Reshaping a helical minibinder against a BadM/Rrf2 family regulator

The target was a BadM/Rrf2 family transcriptional regulator from the Terrabacteria group, or possibly one domain of it: MKFSISIEHALHCLMYMVDVEENKSIGIRDLAEFQGISASYLSKTFTRLAKAHIVLSSPGVKGGYRLARTPEAISFWDIVEAIEGKDPFFRCQEVRFGSPVLKELGALDANDKSPCLISGVMHQGEAEMKRYLSKKTLRWLHDEVFEHAFTDKQRQLTVEWFARHSW

The starting binder had 66 residues: MTEEEKQRRTNKLEERAERLLKAAKSGKLGPEEEREAWKEAGKALQAMMILFQQVYQERKEREEQQ

Modelled complex:
């Protein structure tokens, strides 16, 4: 299992969009230029975010995006899900039911729905990751960076840049 | 790169971004030069963000180990 780099790009862009005025949008080309990444690649990422209702596209010639939810209502897991999909990373194959020895011994009970130890460990690991990432919101990320890591001056310069490039 | 060096480079990028934003807002540049100044300010701000987040994370990890 490997998370797409698109998740990191999305989180960086969305973090900056928290300070963009609620009714204003910012264009993909400006976001991509600021991040130093391909505009066509970022556009694909934002299409997925829009499909998941994390951002709203603005119609028109310039094409832009704004947050569809408050920053408190957007988790890291929401972004992972939007980009990677909702299917589990681990699919249990029920390996025990393919065992000729267990079949011969009559040790397979069709009514026994217990997953094997391996499947159980994998599903629990996935659930713990989902739980952890669901607690990390876009608001938390924004505040961690701009209220704890950045000086007021650094924040103001950055906010000013995005204000100039939003409409 | 040491934390002190990253901080020094972050300070220089901040100063560069401030100069570029001031020039871009001055009304004294032609349209192409104004556009370029905004673009270069964005590059400086992005680089500043990367370096400063590295310093912040390194400092936080060091404090958690103590």

The site was mostly helical. Target residues Y16, F34, F150, L157 and W161 offered aromatic and aliphatic surface, alongside the polar Q154 and T158 and the charged E33, E144, K153, E160 and R164. The binder's first helix lay along target K153, Q154, L157 and E160, while its second ran from target W161 and R164, past F34 and F150, to E144. All structures and changes in binding were computed, and none was measured.

Each design was made from the best one so far, called the baseline, and compared with it. Below, residues belong to the binder unless marked as the target's.

The first design combined E14→T, M48→A and F52→Q, and predicted affinity went up. T14 gave up a salt bridge to target K153 but kept a hydrogen bond to target Q154. A48 withdrew from target F150, while Q52 stayed against that ring and added a hydrogen bond to target Q154. Less hydrophobic bulk around this glutamine may have suited it, although no replacement was tested alone. All three entered the baseline.

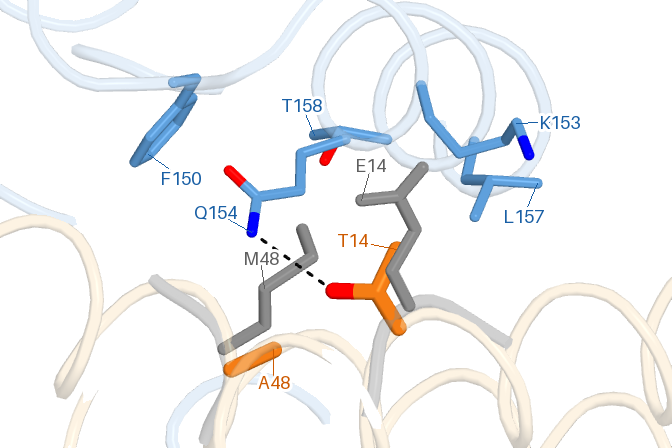
E14→T and M48→A near target F150, K153 and Q154, with old side chains in gray, new ones in orange and target residues in blue. Only one of the repeated predictions is pictured each time, with dashes for its possible hydrogen bonds; a bond that most other predictions lack is treated as absent in the text.

The outcome of M49→N was a predicted gain in binding. Methionine had rested against target Y16, F150 and T158. Asparagine kept the contact with target F150 and formed hydrogen bonds to target Y16, Q154 and T158. Its short amide probably satisfied polar groups that methionine had merely covered, a possibility worth checking even on a largely hydrophobic surface. N49 was carried forward.

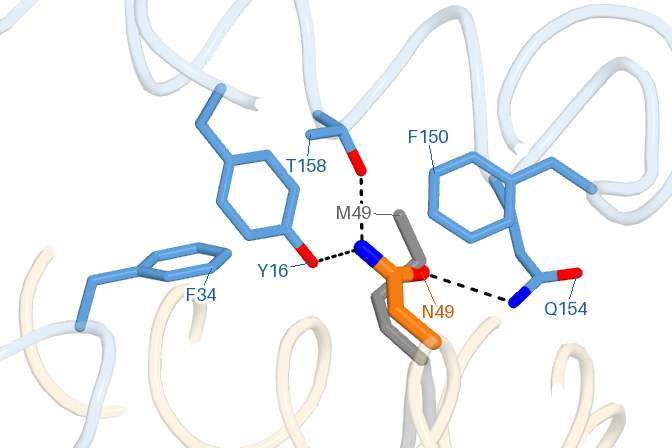
M49→N among target Y16, F150, Q154 and T158.

Against the baseline, a design with W38→F, N49→M and Q52→S likely lost on predicted binding. The smaller ring at 38 no longer lay against target W161, M49 surrendered the asparagine's hydrogen bonds, and S52 bonded to target Q154 instead of the backbone of target A149. The loss agreed with the earlier preference for N49, though the other replacements may have contributed. The baseline stood.

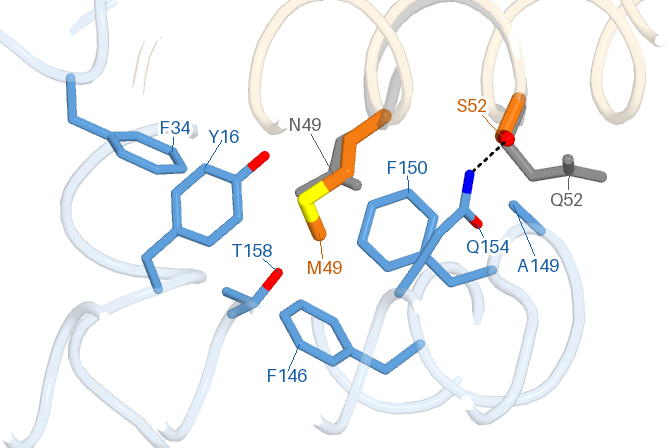
N49→M and Q52→S with target Y16, A149, F150, Q154 and T158.

Under K43→Q, modelled affinity held steady. Lysine had made no lasting contact, and glutamine only grazed target E33 and F34, as might be expected at the edge of an interface. The salt bridge from K39 to target E33 disappeared without an evident net cost. The replacement was not kept.

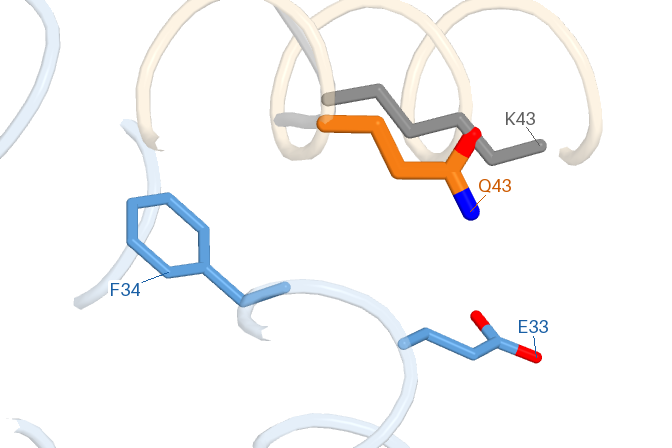
K43→Q beside target E33 and F34.

Combining T14→Y, K25→H and K43→Y brought a predicted loss of binding. Y14 touched target Q154 and L157 but left target K153, H25 traded a salt bridge with target E160 for a hydrogen bond, and Y43 leaned on target E33, which lost its salt bridge with K39. The bulky tyrosines may have disturbed their polar surroundings, but the cause was not isolated. The design was discarded.

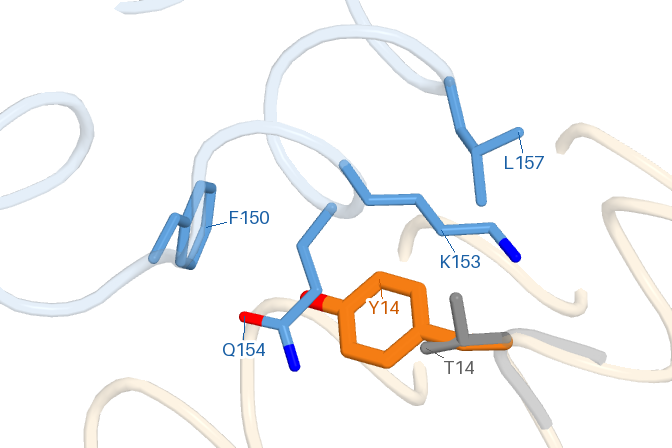
T14→Y near target K153, Q154 and L157.

A design with T10→Y, E18→W and Q52→L likely lost to the baseline, and by a large predicted margin. It could not be placed reliably on the target, so its contacts were unknown. The new side chains could not have reproduced the salt bridge from E18 to target K153 or the hydrogen bond from Q52 to the backbone of target A149, which offered a tentative explanation. None was retained.

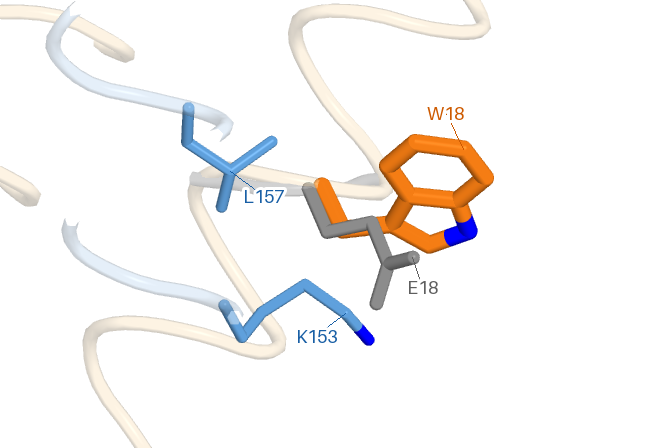
E18→W, laid onto the baseline's pose, beside target K153 and L157.

With K25→V and Y56→H, predicted affinity stayed about level. Valine lost the salt bridge to target E160 and found no other steady partner. Histidine preserved the tyrosine's hydrogen bond to target E144 and its contacts with target H148 and A149, adding a bond to the backbone of target H148. Either both replacements mattered little or their effects cancelled. The baseline was unchanged.

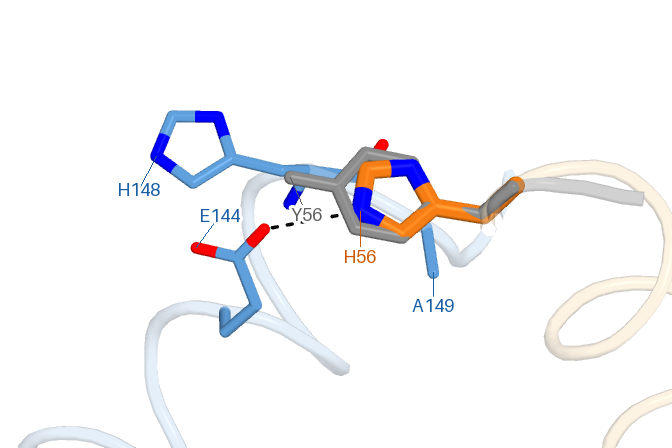
Y56→H with target E144, H148 and A149.

The outcome of Y56→H alone was no real change in computed binding. Histidine made the same contacts as in the preceding design, while Q52 lost its bond to the backbone of target A149. Separating the pair suggested that H56 had not been hiding a substantial cost of K25→V, so the salt bridge to target E160 appeared dispensable. Y56 stayed.

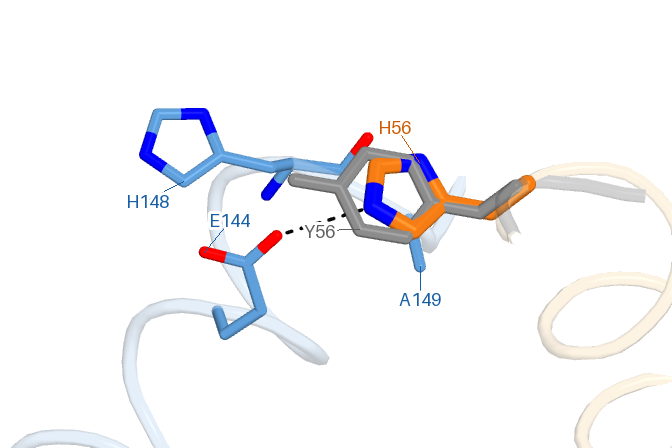
Y56→H as a single replacement near target E144, H148 and A149.

Against the baseline, T10→S with Q46→G likely won on predicted binding. Serine formed a hydrogen bond to target Q154, which threonine had only brushed. Glycine gave up hydrogen bonds to target Y16 and Q35, while neighbouring L45 moved its contacts from target W161 to target Q154 and T158. T14 regained its bond to target Q154 as N49 lost its own. Removing the glutamine may have let the helix settle differently, but neither replacement could be credited alone. Both joined the baseline.

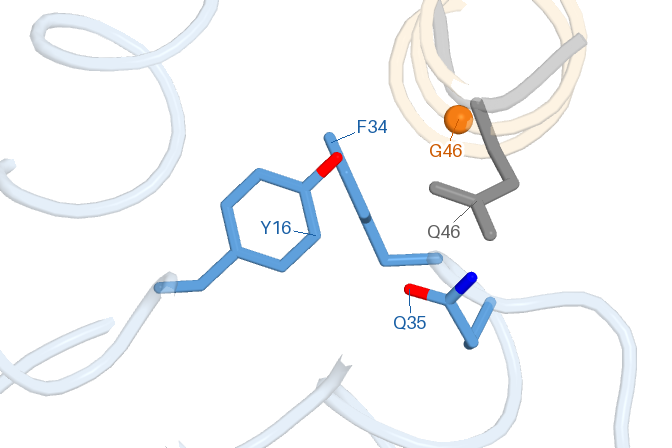
Q46→G opposite target Y16, F34 and Q35.

Under E18→P, L21→A and G46→V, predicted affinity fell sharply. P18 lost the salt bridge to target K153, A21 no longer reached target L157, and V46 put bulk back against target F34. Proline also lacks the backbone hydrogen that a helix needs for its internal bonds, so distortion of the first helix may have compounded the lost contacts. The design was dropped.

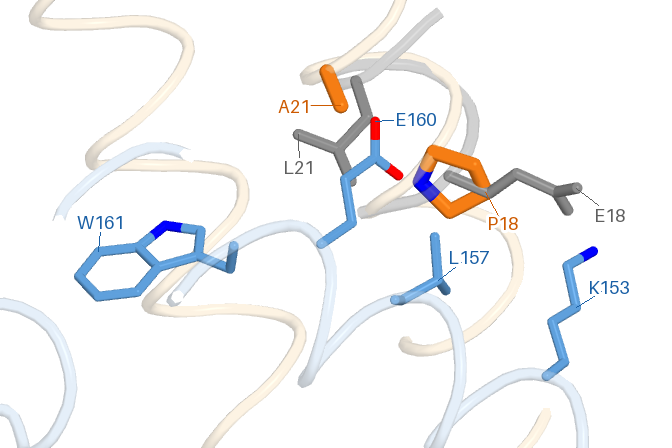
E18→P and L21→A along target K153, L157, E160 and W161.

Q52→H produced no real change in predicted binding. Histidine kept the glutamine's hydrogen bond to target Q154 and also touched target T151. The A48 backbone and N49 gained bonds to target Q154 while T14 lost its bond, suggesting a rearranged network of similar worth. Q52 remained.

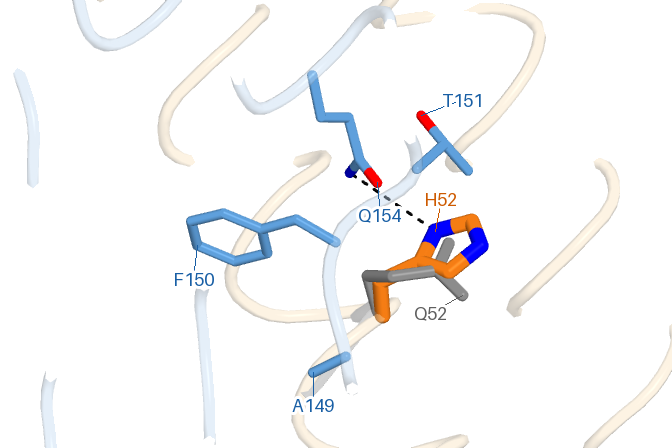
Q52→H near target F150, T151 and Q154.

The pair K39→E and L45→H was predicted to lose heavily to the baseline. E39 put a negative charge close to target E33, turning attraction into likely repulsion. H45 kept the leucine's neighbours and added hydrogen bonds to target Q154 and T158, but burying a polar ring beside target F34 and L157 may have cost more than those bonds repaid. Either replacement could have caused the loss, and neither was kept.

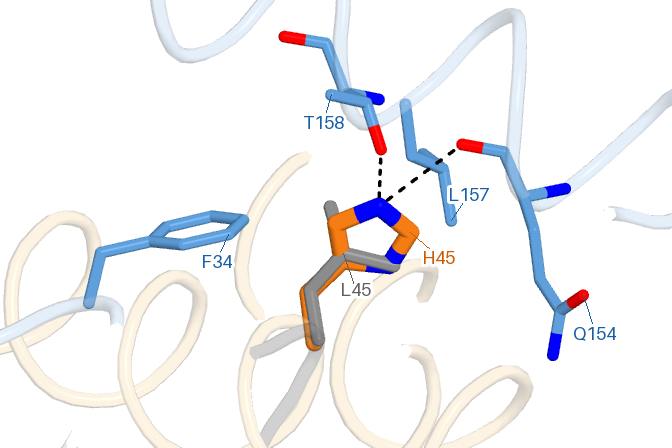
L45→H among target F34, Q154, L157 and T158.

Under Y56→F, computed affinity held steady. Removing the hydroxyl removed the hydrogen bond to target E144, while the ring still lay against target E144, H148 and A149. This clean comparison implied that the bond contributed little. The baseline kept its tyrosine.

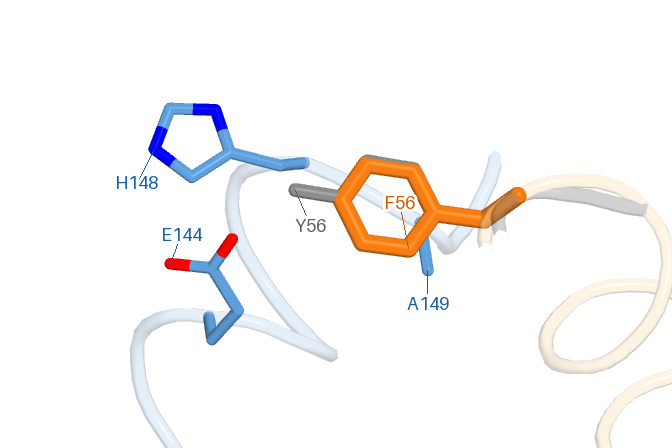
Y56→F against target E144, H148 and A149.

The outcome of Y56→E was no appreciable change in predicted binding. Glutamate lost contact with target E144 but still touched target H148 and A149. Even the aromatic ring therefore seemed optional at this end of the interface. The replacement was not adopted.

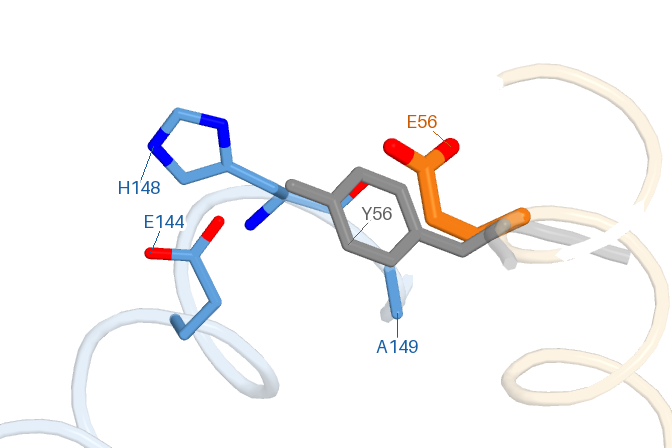
Y56→E beside target E144, H148 and A149.

Against the baseline, E34→I likely tied on modelled binding. E34 had formed a salt bridge with target R164 in the starting design, but by now it only skimmed that residue, as did isoleucine. So marginal a contact probably left little to gain or lose, and E34 stayed.

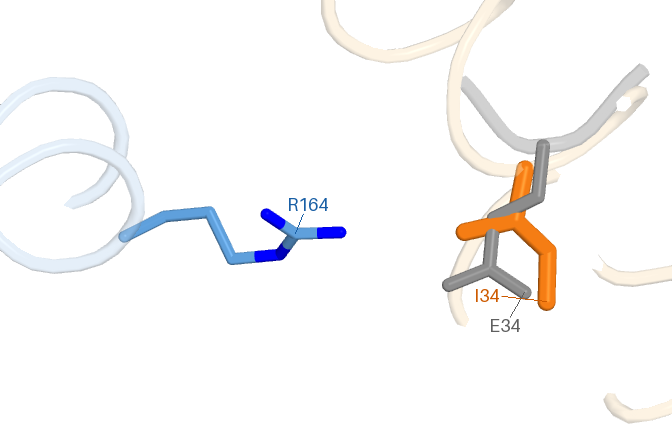
E34→I near target R164.

With K25→H alone, predicted affinity was essentially unchanged. A hydrogen bond to target E160 replaced the salt bridge, again suggesting that this charge pair mattered little. It also made the tyrosines at 14 and 43 the likelier source of the loss in the earlier design containing H25. The baseline retained K25.

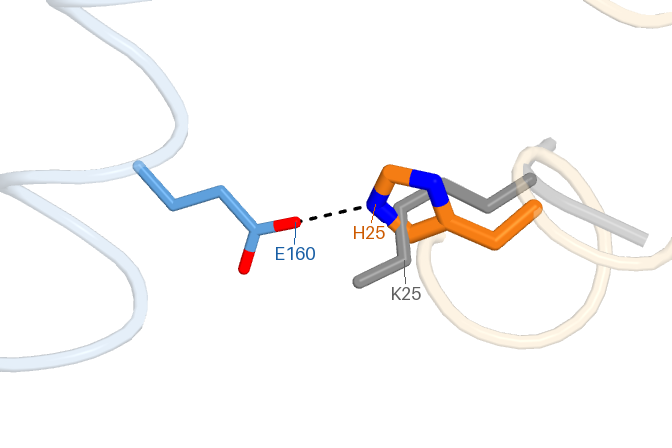
K25→H facing target E160.

Together, S10→D and L45→T gave no real change in expected binding. Aspartate maintained the hydrogen bond to target Q154. Threonine stayed against target F34 and L157 but lost the leucine's contacts with target Q154 and T158. Position 45 thus accepted a smaller, partly polar residue, at least alongside D10, so polarity alone was unlikely to explain the loss in the design containing H45. Neither replacement was carried forward.

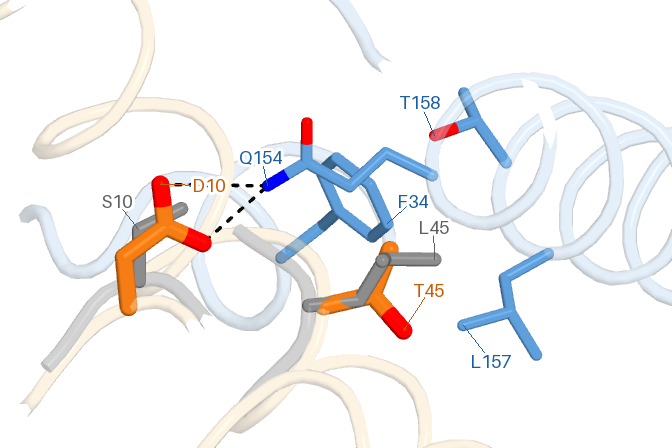
L45→T and S10→D with target F34, Q154, L157 and T158.

A48→R likely lost to the baseline on predicted binding. Alanine had scarcely reached target Q154, whereas arginine formed hydrogen bonds to that residue's backbone and to target T158. However, L45 lost contact with both, and T14 no longer rested against target Q154. The long, charged side chain may have displaced its neighbours and been costly to strip of water, outweighing its new bonds. A48 was kept.

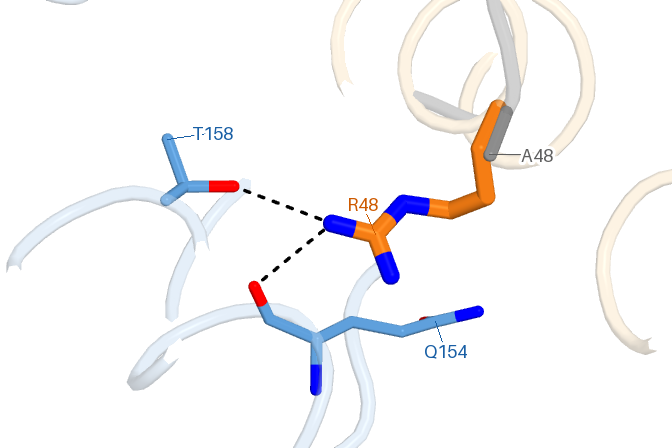
A48→R beside target Q154 and T158.

The best design overall carried T10→S, E14→T, Q46→G, M48→A, M49→N and F52→Q. It was predicted to bind far better than the starting binder, and its interface was modelled with confidence.

Its sequence was: MTEEEKQRRSNKLTERAERLLKAAKSGKLGPEEEREAWKEAGKALGAANILQQQVYQERKEREEQQ

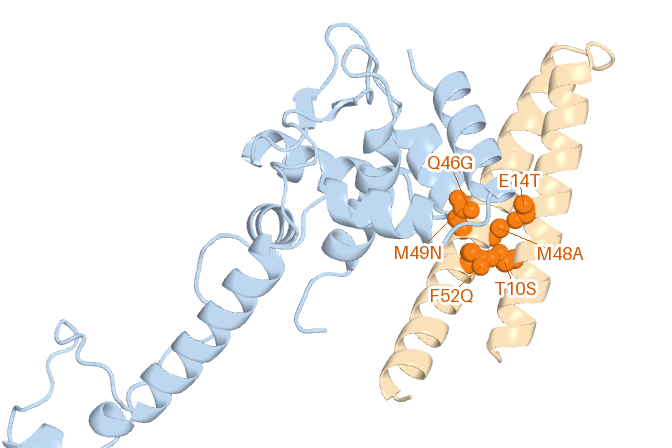
The final complex, with the target in pale blue, the binder in pale orange and side chains that differ from the start as orange spheres.

The predictions favored compact polar side chains around target Q154 and T158. The clearest case was N49, which improved on methionine as a single replacement and ended up bonded to target Y16 and T158 while touching target F150. S10, T14 and Q52 supplied hydrogen bonds to target Q154, and the small G46 and A48 appeared to leave room for a close fit, although these all arrived in combinations. Hydrophobic contact came from L21 against target L157, L45 against target F34 and L157, and W38 against target W161, while E18 and K39 complemented the charges of target K153 and E33. Positions 25, 34 and 56 tolerated different chemistry without a predicted gain.

The predictions argued against arginine at 48 and methionine at 49. Less directly, they disfavored combinations that put large aromatics at 10, 14 or 18, brought proline into the first helix while trimming L21, or paired histidine at 45 with a negative charge facing target E33. Extra hydrogen bonds were not enough in themselves: the favored designs made them with modest side chains that left the centre of the site uncrowded.